Substitutions in a minibinder against CheW

Target, the chemotaxis protein CheW from Eubacteriales: MAVKQMGSAPNENAYVCVRSGSLFFWLPMDQLLYITSSHTLRDAMVERKDPRDAPVALLDGRRIGVFSLRGLLGRPGADEERHALILQANGALCGLLVDEVTDTISAGAYTILPLPDAVKSPENTFLQGLIWMENRGAPAFLTEPELLLSISGQEAGQAI

Starting binder, 63 residues: SLFELAERLAKEFPDFEALKEMKERAEKNPSDENIKKLFKELEEAKGKSIEGKIVQALFDLAS

This is the structural model for those sequences.
């Protein structure tokens, strides 16, 4: 299937942009509850008695599954992740550790391309495509939090 | 291999002149070392264009 710019239309969706190493990712703003430091989320993590237990934090009275974006992509350097996004998807909460939050995108025209088959892998099935705006930084990978939770559930059993 | 990556990307983006040039040069020397050099040269030559930035992001994701 040809990969062409499709659906370039006025932006009805807002996004938050994050960085992991040299890669940038956009996540839907309407699924973001708030941003905090990685120290805050890590300090709230519950001790795991069984290594098969999913990593979980108790933050503001809520159980939050904890995921490292570098870890999901199979990349080193989790200690470089300085920010945590608290996300909601499918009735569950998760904290996503990223290197930094770099931008918020509330309006404008953006272009989406499907993720090419050549770069798809088991580690990146949570990516929906490549997205960018003219005159606005580097292209980014469009990320679906629902898929993120599904992948982690497969690998670690239950994220919650 | 990186040569297979370059080939497949060029096939999926036939209108990207940067990838077409990259594939042609990769065919002459398909070693991973040379192809890493070609992607770096592409970044240096085309890194301000949207096509170049897209190619670099895809290469970084796949490598």
């Amino acid at each position: 299937m040809a990969v062409k710019q499709m659906g370039s239309a006025p932006n009805e969706n807002a996004y938050v942009c994050v960085r992991s190493g040299s890669l940038f990712f956009w996540l839907p703003m309407d699924q973001l509850l708030y941003i905090t430091s990685s120290h805050t989320l890590r300090d709230a993590m519950v001790e795991r008695k069984d290594p098969r237990d999913a990593p979980v934090a108790l933050l503001d009275g809520r159980r939050i599954g904890v995921f490292s974006l570098r870890g999901l992509l199979g990349r080193p350097g989790a200690d470089e992740e300085r920010h945590a996004l608290i996300l909601q998807a499918n009735g569950a909460l998760c904290g996503l550790l990223v290197d930094e939050v770099t931008d918020t995108i509330s309006a404008g025209a953006y272009t989406i391309l499907p993720l090419p088959d050549a770069v798809k892998s088991p580690e990146n099935t949570f990516l929906q495509g490549l997205i960018w705006m003219e005159n606005r930084g580097a292209p980014a990978f469009l990320t679906e939090p629902e898929l993120l939770l599904s992948i982690s559930g497969q690998e670690a059993g239950q994220a919650i | 291999s990186l040569f297979e990556l370059a080939e497949r990307l060029a096939k999926e983006f036939p209108d990207f002149e940067a990838l077409k040039e990259m594939k042609e040069r990769a065919e002459k020397n398909p070693s991973d070392e040379n192809i890493k050099k070609l992607f770096k040269e592409l970044e240096e030559a085309k890194g301000k264009s949207i096509e170049g930035k897209i190619v670099q992001a895809l290469f970084d994701l796949a490598s």

The site combines hydrophobic target strand residues (L23, L130, W132, P139, F141) with a loop and helix spanning L113 to V119, plus polar S22 and R75. The binder meets it mainly through helices 1 and 4. All structures and binding effects here come from computation, not experiment. Each trial alters the parent sequence, meaning the best binder so far, and is judged against it.

Trial 1 is R8M/F13A/A57P. Binder R8, in helix 1, touches target A118 and hydrogen-bonds to the D117 backbone. Loop residue F13 meets target L113 and P116, and A57, in helix 4, meets target F141. Is the prediction a gain, a loss or a wash? A large loss, with no reliable bound arrangement. Proline may disrupt helix 4, though the other substitutions could contribute.

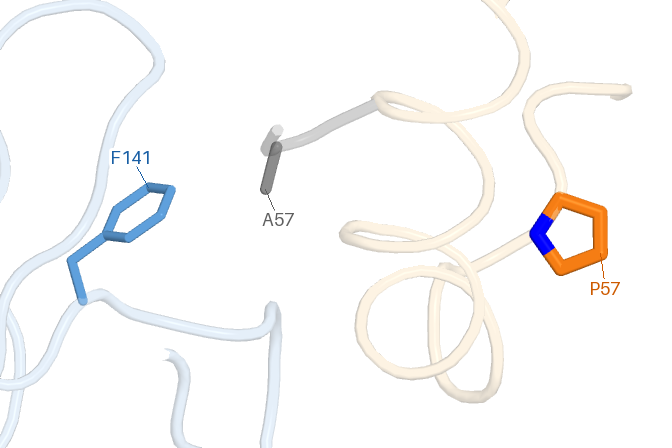
A57P laid onto the parent's pose near target F141, with the old side chain gray, the new one orange and target residues blue. The close-ups each come from a single predicted structure, whose polar contacts are dashed; a bond that most other predictions lack is treated as absent in the text.

Trial 2 is A57Q/L58N. In helix 4, both original residues touch target F141, and L58 also reaches target P116 and V119. Does the pair do anything to predicted binding? Yes, it weakens it greatly, and the binder cannot be placed with confidence. Polar amides probably suit this greasy surface poorly.

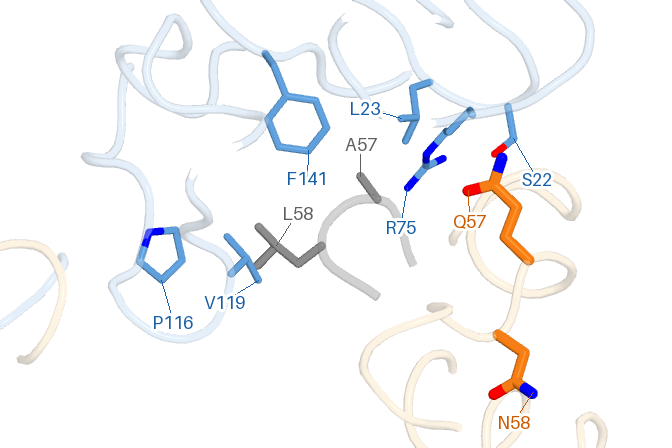
A57Q/L58N laid onto the parent's pose, near target P116, V119 and F141.

Trial 3 is I50K/Q56M/L58F, all in helix 4. I50 lies against target W132 and P139, Q56 has no lasting contact, and L58 meets target P116, V119 and F141. In which direction, if any, does predicted binding move? Upward, and this becomes the parent sequence. F58 keeps leucine's partners and adds target L113, L115 and L130. K50 retains target W132, and M56 stays uninvolved. Binder K53 gains target W132 and a hydrogen bond to the G137 backbone, while helix 1 loses some contacts. The larger ring plausibly fills the hydrophobic patch better, but its effect is not isolated.

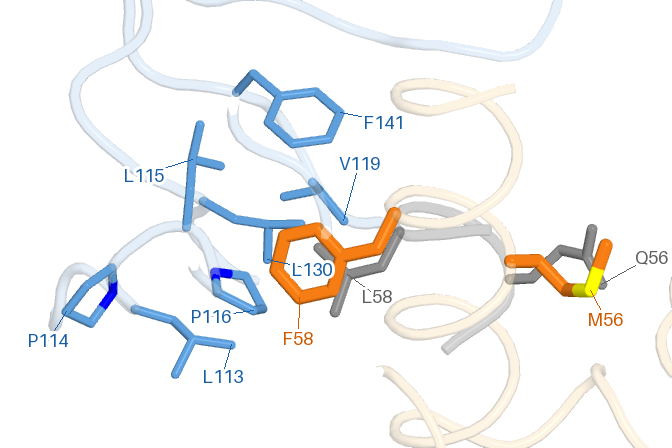
L58F and Q56M, with target residues including L113, L115, L130 and F141.

Trial 4 is L5E/K50I/F58S. L5, in helix 1, touches target A118, K50 touches target W132, and F58 covers the hydrophobic patch. What is the likely effect? A large predicted loss, without a dependable complex. Since I50 merely restores the starting residue, suspicion falls on the lost ring or the new charge at position 5.

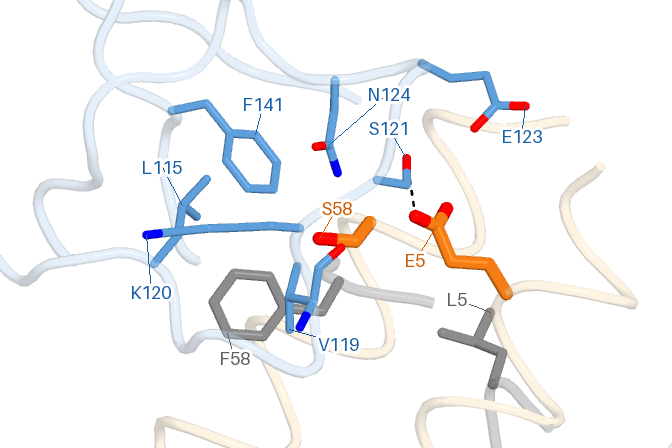
F58S and L5E, with target L115, V119 and F141 among the residues drawn.

Trial 5 is R8K/F58H/D60N. R8 touches target A118, and F58 occupies the patch. D60, in helix 4, touches target L23, hydrogen-bonds to S22 and R75, and forms a salt bridge with R75. Does this combination hurt? No, predicted binding is essentially unchanged, and the parent sequence stays. K8 keeps its contact, H58 holds target P116, V119 and L130, and N60 retains the hydrogen bonds without the salt bridge. Binder A57 also gains target L130. Histidine's flat ring may partly stand in for phenylalanine.

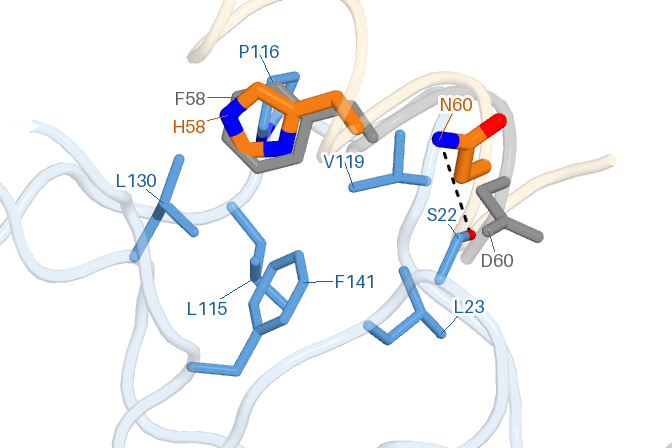
F58H and D60N, with target residues including S22, P116, V119 and L130.

Trial 6 is L61D. Near the end of helix 4, L61 nestles among target L23, L127 and F141, and its backbone hydrogen-bonds to target R75. Does the variant enhance predicted binding? No, it reduces it sharply, leaving no trustworthy placement. This substitution alone is responsible, probably because it puts a charge among hydrophobic side chains.

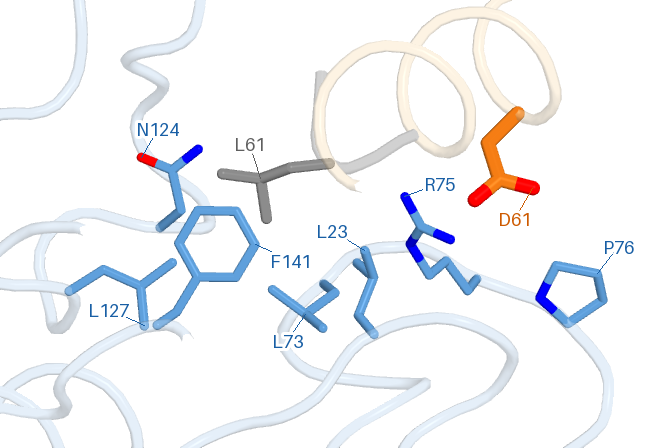
L61D laid onto the parent's pose, near target L23, R75, L127 and F141.

Trial 7 is K50Y/I54A. Both original residues touch target W132 from helix 4, and I54 also meets target L130. Gain, loss or wash? A predicted loss. Y50 still contacts target W132, but A54 only grazes target L113, L130 and W132. Binder R8 and E12 regain hydrogen bonds to the target D117 backbone, with E12 near that residue's like charge. Lost bulk at position 54 is a plausible cause, though tyrosine may share the blame.

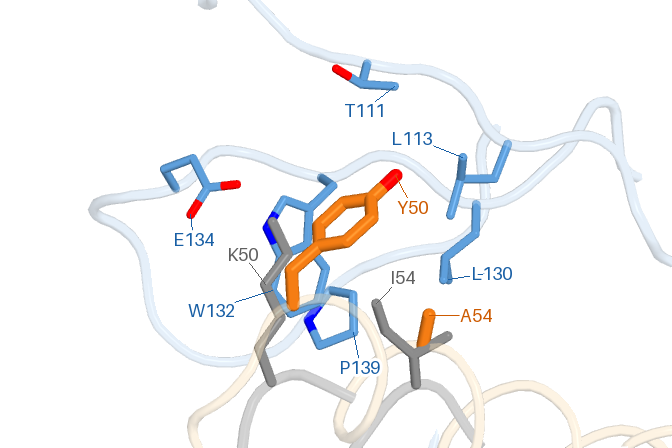
K50Y/I54A, with target residues including L113, L130 and W132.

Trial 8 is F58R/L61Y. F58 spans the patch, and L61 meets target L23, L127 and F141. Does computed binding change at all? Yes, it weakens severely, and no convincing complex emerges. Burying arginine is probably costly, and tyrosine may not fit leucine's space.

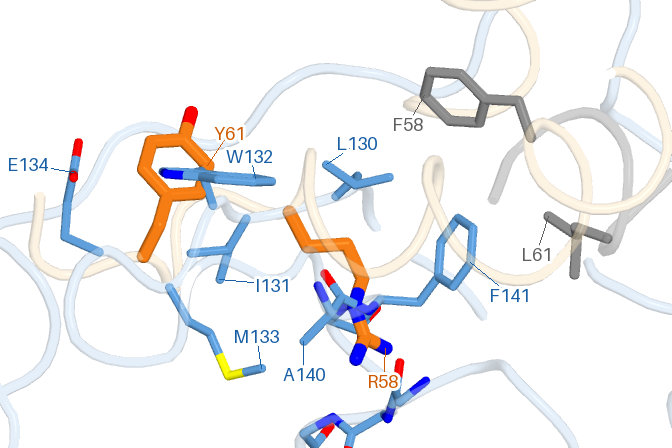
F58R/L61Y laid onto the parent's pose, with target residues including L130, W132 and F141.

Trial 9 is A57V/F58P. A57 rests on target F141, beside F58 in the patch. Which way does predicted binding go? Steeply downward, with the binder's position unresolved. Proline removes the aromatic ring and a helical backbone hydrogen bond, a likely explanation, although valine also favors helices less than alanine does.

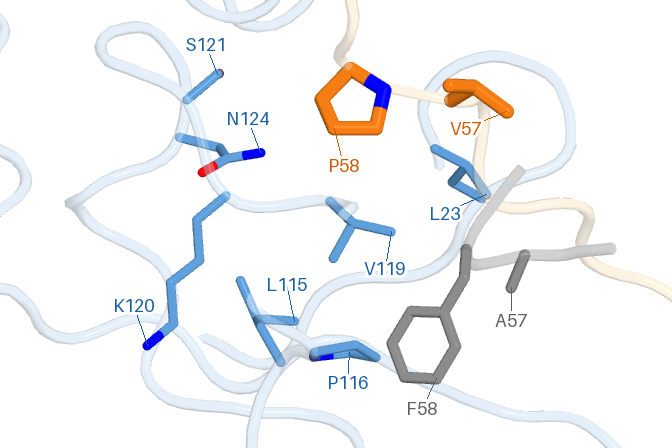
A57V/F58P laid onto the parent's pose, near target L115, P116 and V119.

Trial 10 is R8K/K50E, replacing residues that touch target A118 and W132, respectively. What effect is expected? A loss in predicted binding. Both contacts survive and binder I54 gains target P139, but binder L5 and A62 lose target A118 and V119. R8K also appears in neutral trial 5, so the charge reversal is the likelier cause, perhaps through repulsion from target E134.

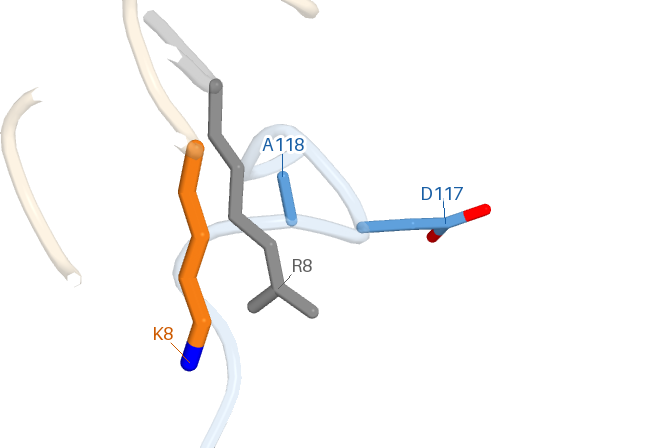
R8K beside target D117 and A118.

Trial 11 is E12N/K50Y/F58Y. E12, in helix 1, touches target P116, K50 touches target W132, and F58 fills the patch. Does this hurt predicted binding? Yes, badly. N12 only brushes target P116, and Y58 loses target L113 and L115. Y50 keeps target W132, but binder I54 loses it. Thinner packing at several places may add up.

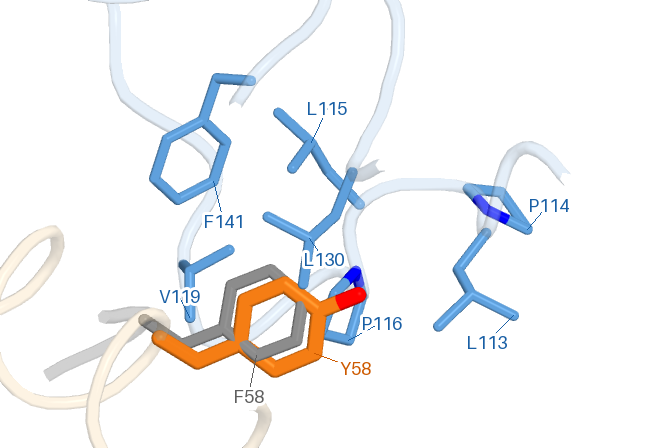
F58Y, with target residues including L113, L115, P116 and F141.

Trial 12 is R8N, replacing the arginine against target A118. Does it enhance predicted binding? Yes, and the variant becomes the parent sequence. N8 touches the same target residue, so the contacts do not explain the gain.

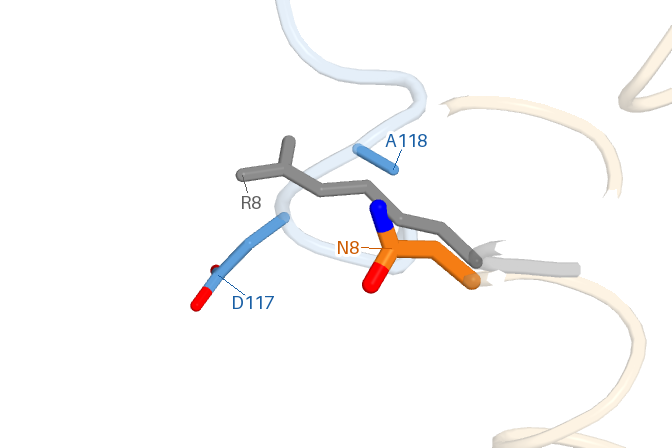
R8N beside target D117 and A118.

Trial 13 is E12D/K53Q/F58Y. E12 touches target P116, and F58 covers the patch. K53, in helix 4, meets target W132 and P139 and hydrogen-bonds to the G137 backbone. Is it a gain, a loss or a wash? A computed loss. Q53 preserves lysine's contacts, but D12 scarcely reaches target P116. Y58 hydrogen-bonds to the target P114 backbone while again losing L113 and L115. That bond and a new salt bridge from binder K50 to target E134 apparently cannot repay the lost packing.

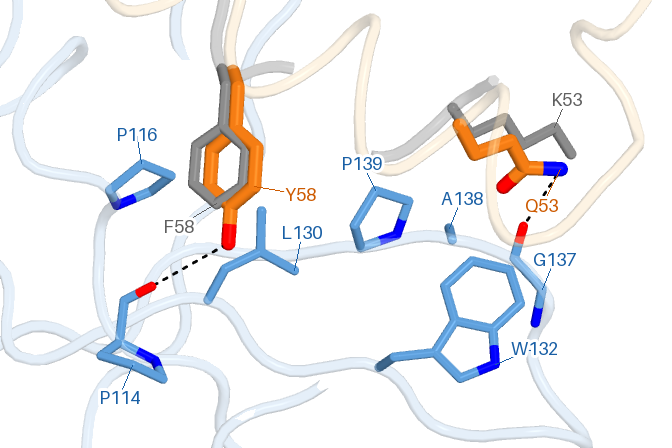
F58Y and K53Q, with target residues including P114, W132, G137 and P139.

Trial 14 is E12R/D60S/L61Q. E12 meets target P116, D60 engages target S22, L23 and R75, and L61 lies among target L23, V119, L127 and F141. Does this do anything to predicted binding? Yes, it weakens it greatly, and no reliable arrangement is found. A polar residue at position 61 echoes trial 6, though the other substitutions may matter too.

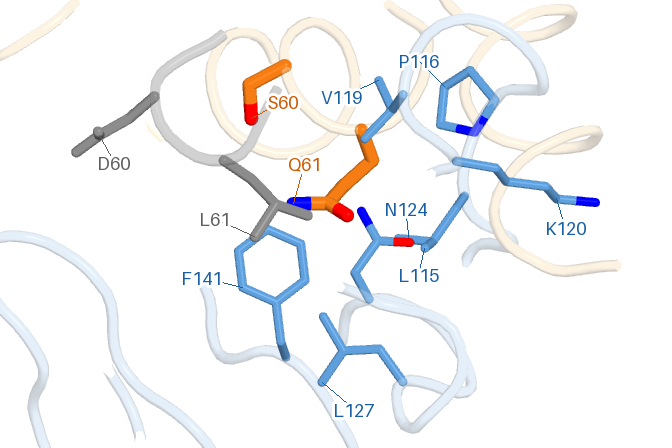
L61Q and D60S laid onto the parent's pose, near target V119, L127 and F141.

Trial 15 is M22L/E24K. Both residues sit in binder helix 2, without persistent target contact. In which direction, if any, does modelled binding move? Upward, making this the parent sequence. Neither new residue engages the target steadily, though binder F13 picks up target L113, a contact also present at the start. An indirect effect on fold or charge is possible, but the contacts leave the cause unclear.

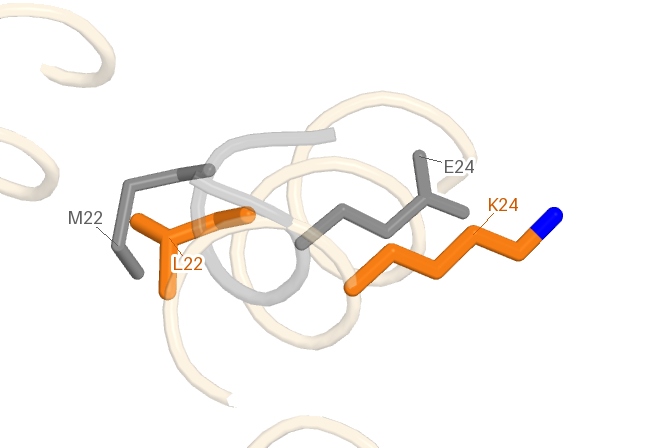
M22L/E24K, with no target residue near enough to draw.

Trial 16 is N8S. In the current parent sequence, N8 touches target A118 and hydrogen-bonds to its backbone. What is the likely effect? No real change in predicted binding, so N8 stays. S8 only skims target P116, D117 and A118, suggesting that the hydrogen bond contributes little.

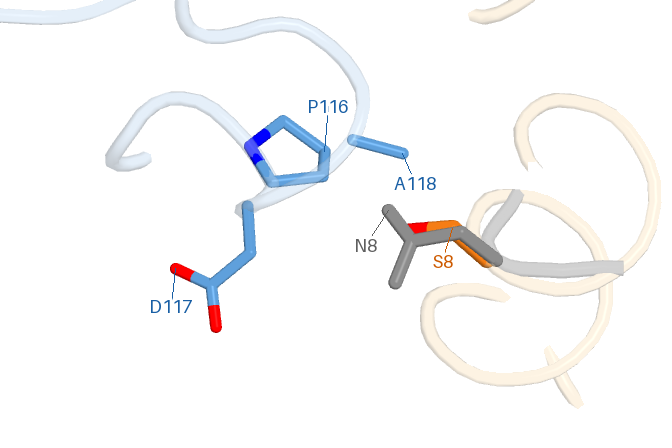
N8S beside target P116, D117 and A118.

The best design carries R8N/M22L/E24K/I50K/Q56M/L58F and is predicted to bind far better than the start, with a confidently modelled interface. Its sequence: SLFELAENLAKEFPDFEALKELKKRAEKNPSDENIKKLFKELEEAKGKSKEGKIVMAFFDLAS

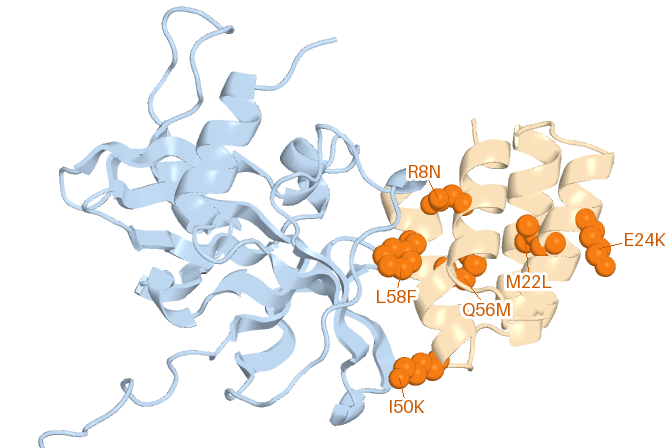
The whole final complex, with the target pale blue, the binder pale orange and side chains that differ from the start as orange spheres.

The predictions favor an intact binder helix 4 presenting hydrophobic side chains: phenylalanine at 58 for the patch around target L115, V119 and F141, leucine at 61, and probably isoleucine at 54 and alanine at 57. Around them, binder K50 and K53 lie against target W132, while aspartate at 60, or apparently asparagine, hydrogen-bonds to target S22. In helix 1, asparagine or serine at 8 fares better than arginine, and E12 reaches target P116 better than shorter residues do. Binder L22 and K24 help as a pair from outside the interface.

The predictions argue most directly against aspartate at 61. From combined substitutions, and so less certainly, they also disfavor proline in helix 4, alanine at 54, glutamate or tyrosine at 50, glutamine or tyrosine at 61, and serine, asparagine, arginine or tyrosine at 58, where histidine appears tolerable.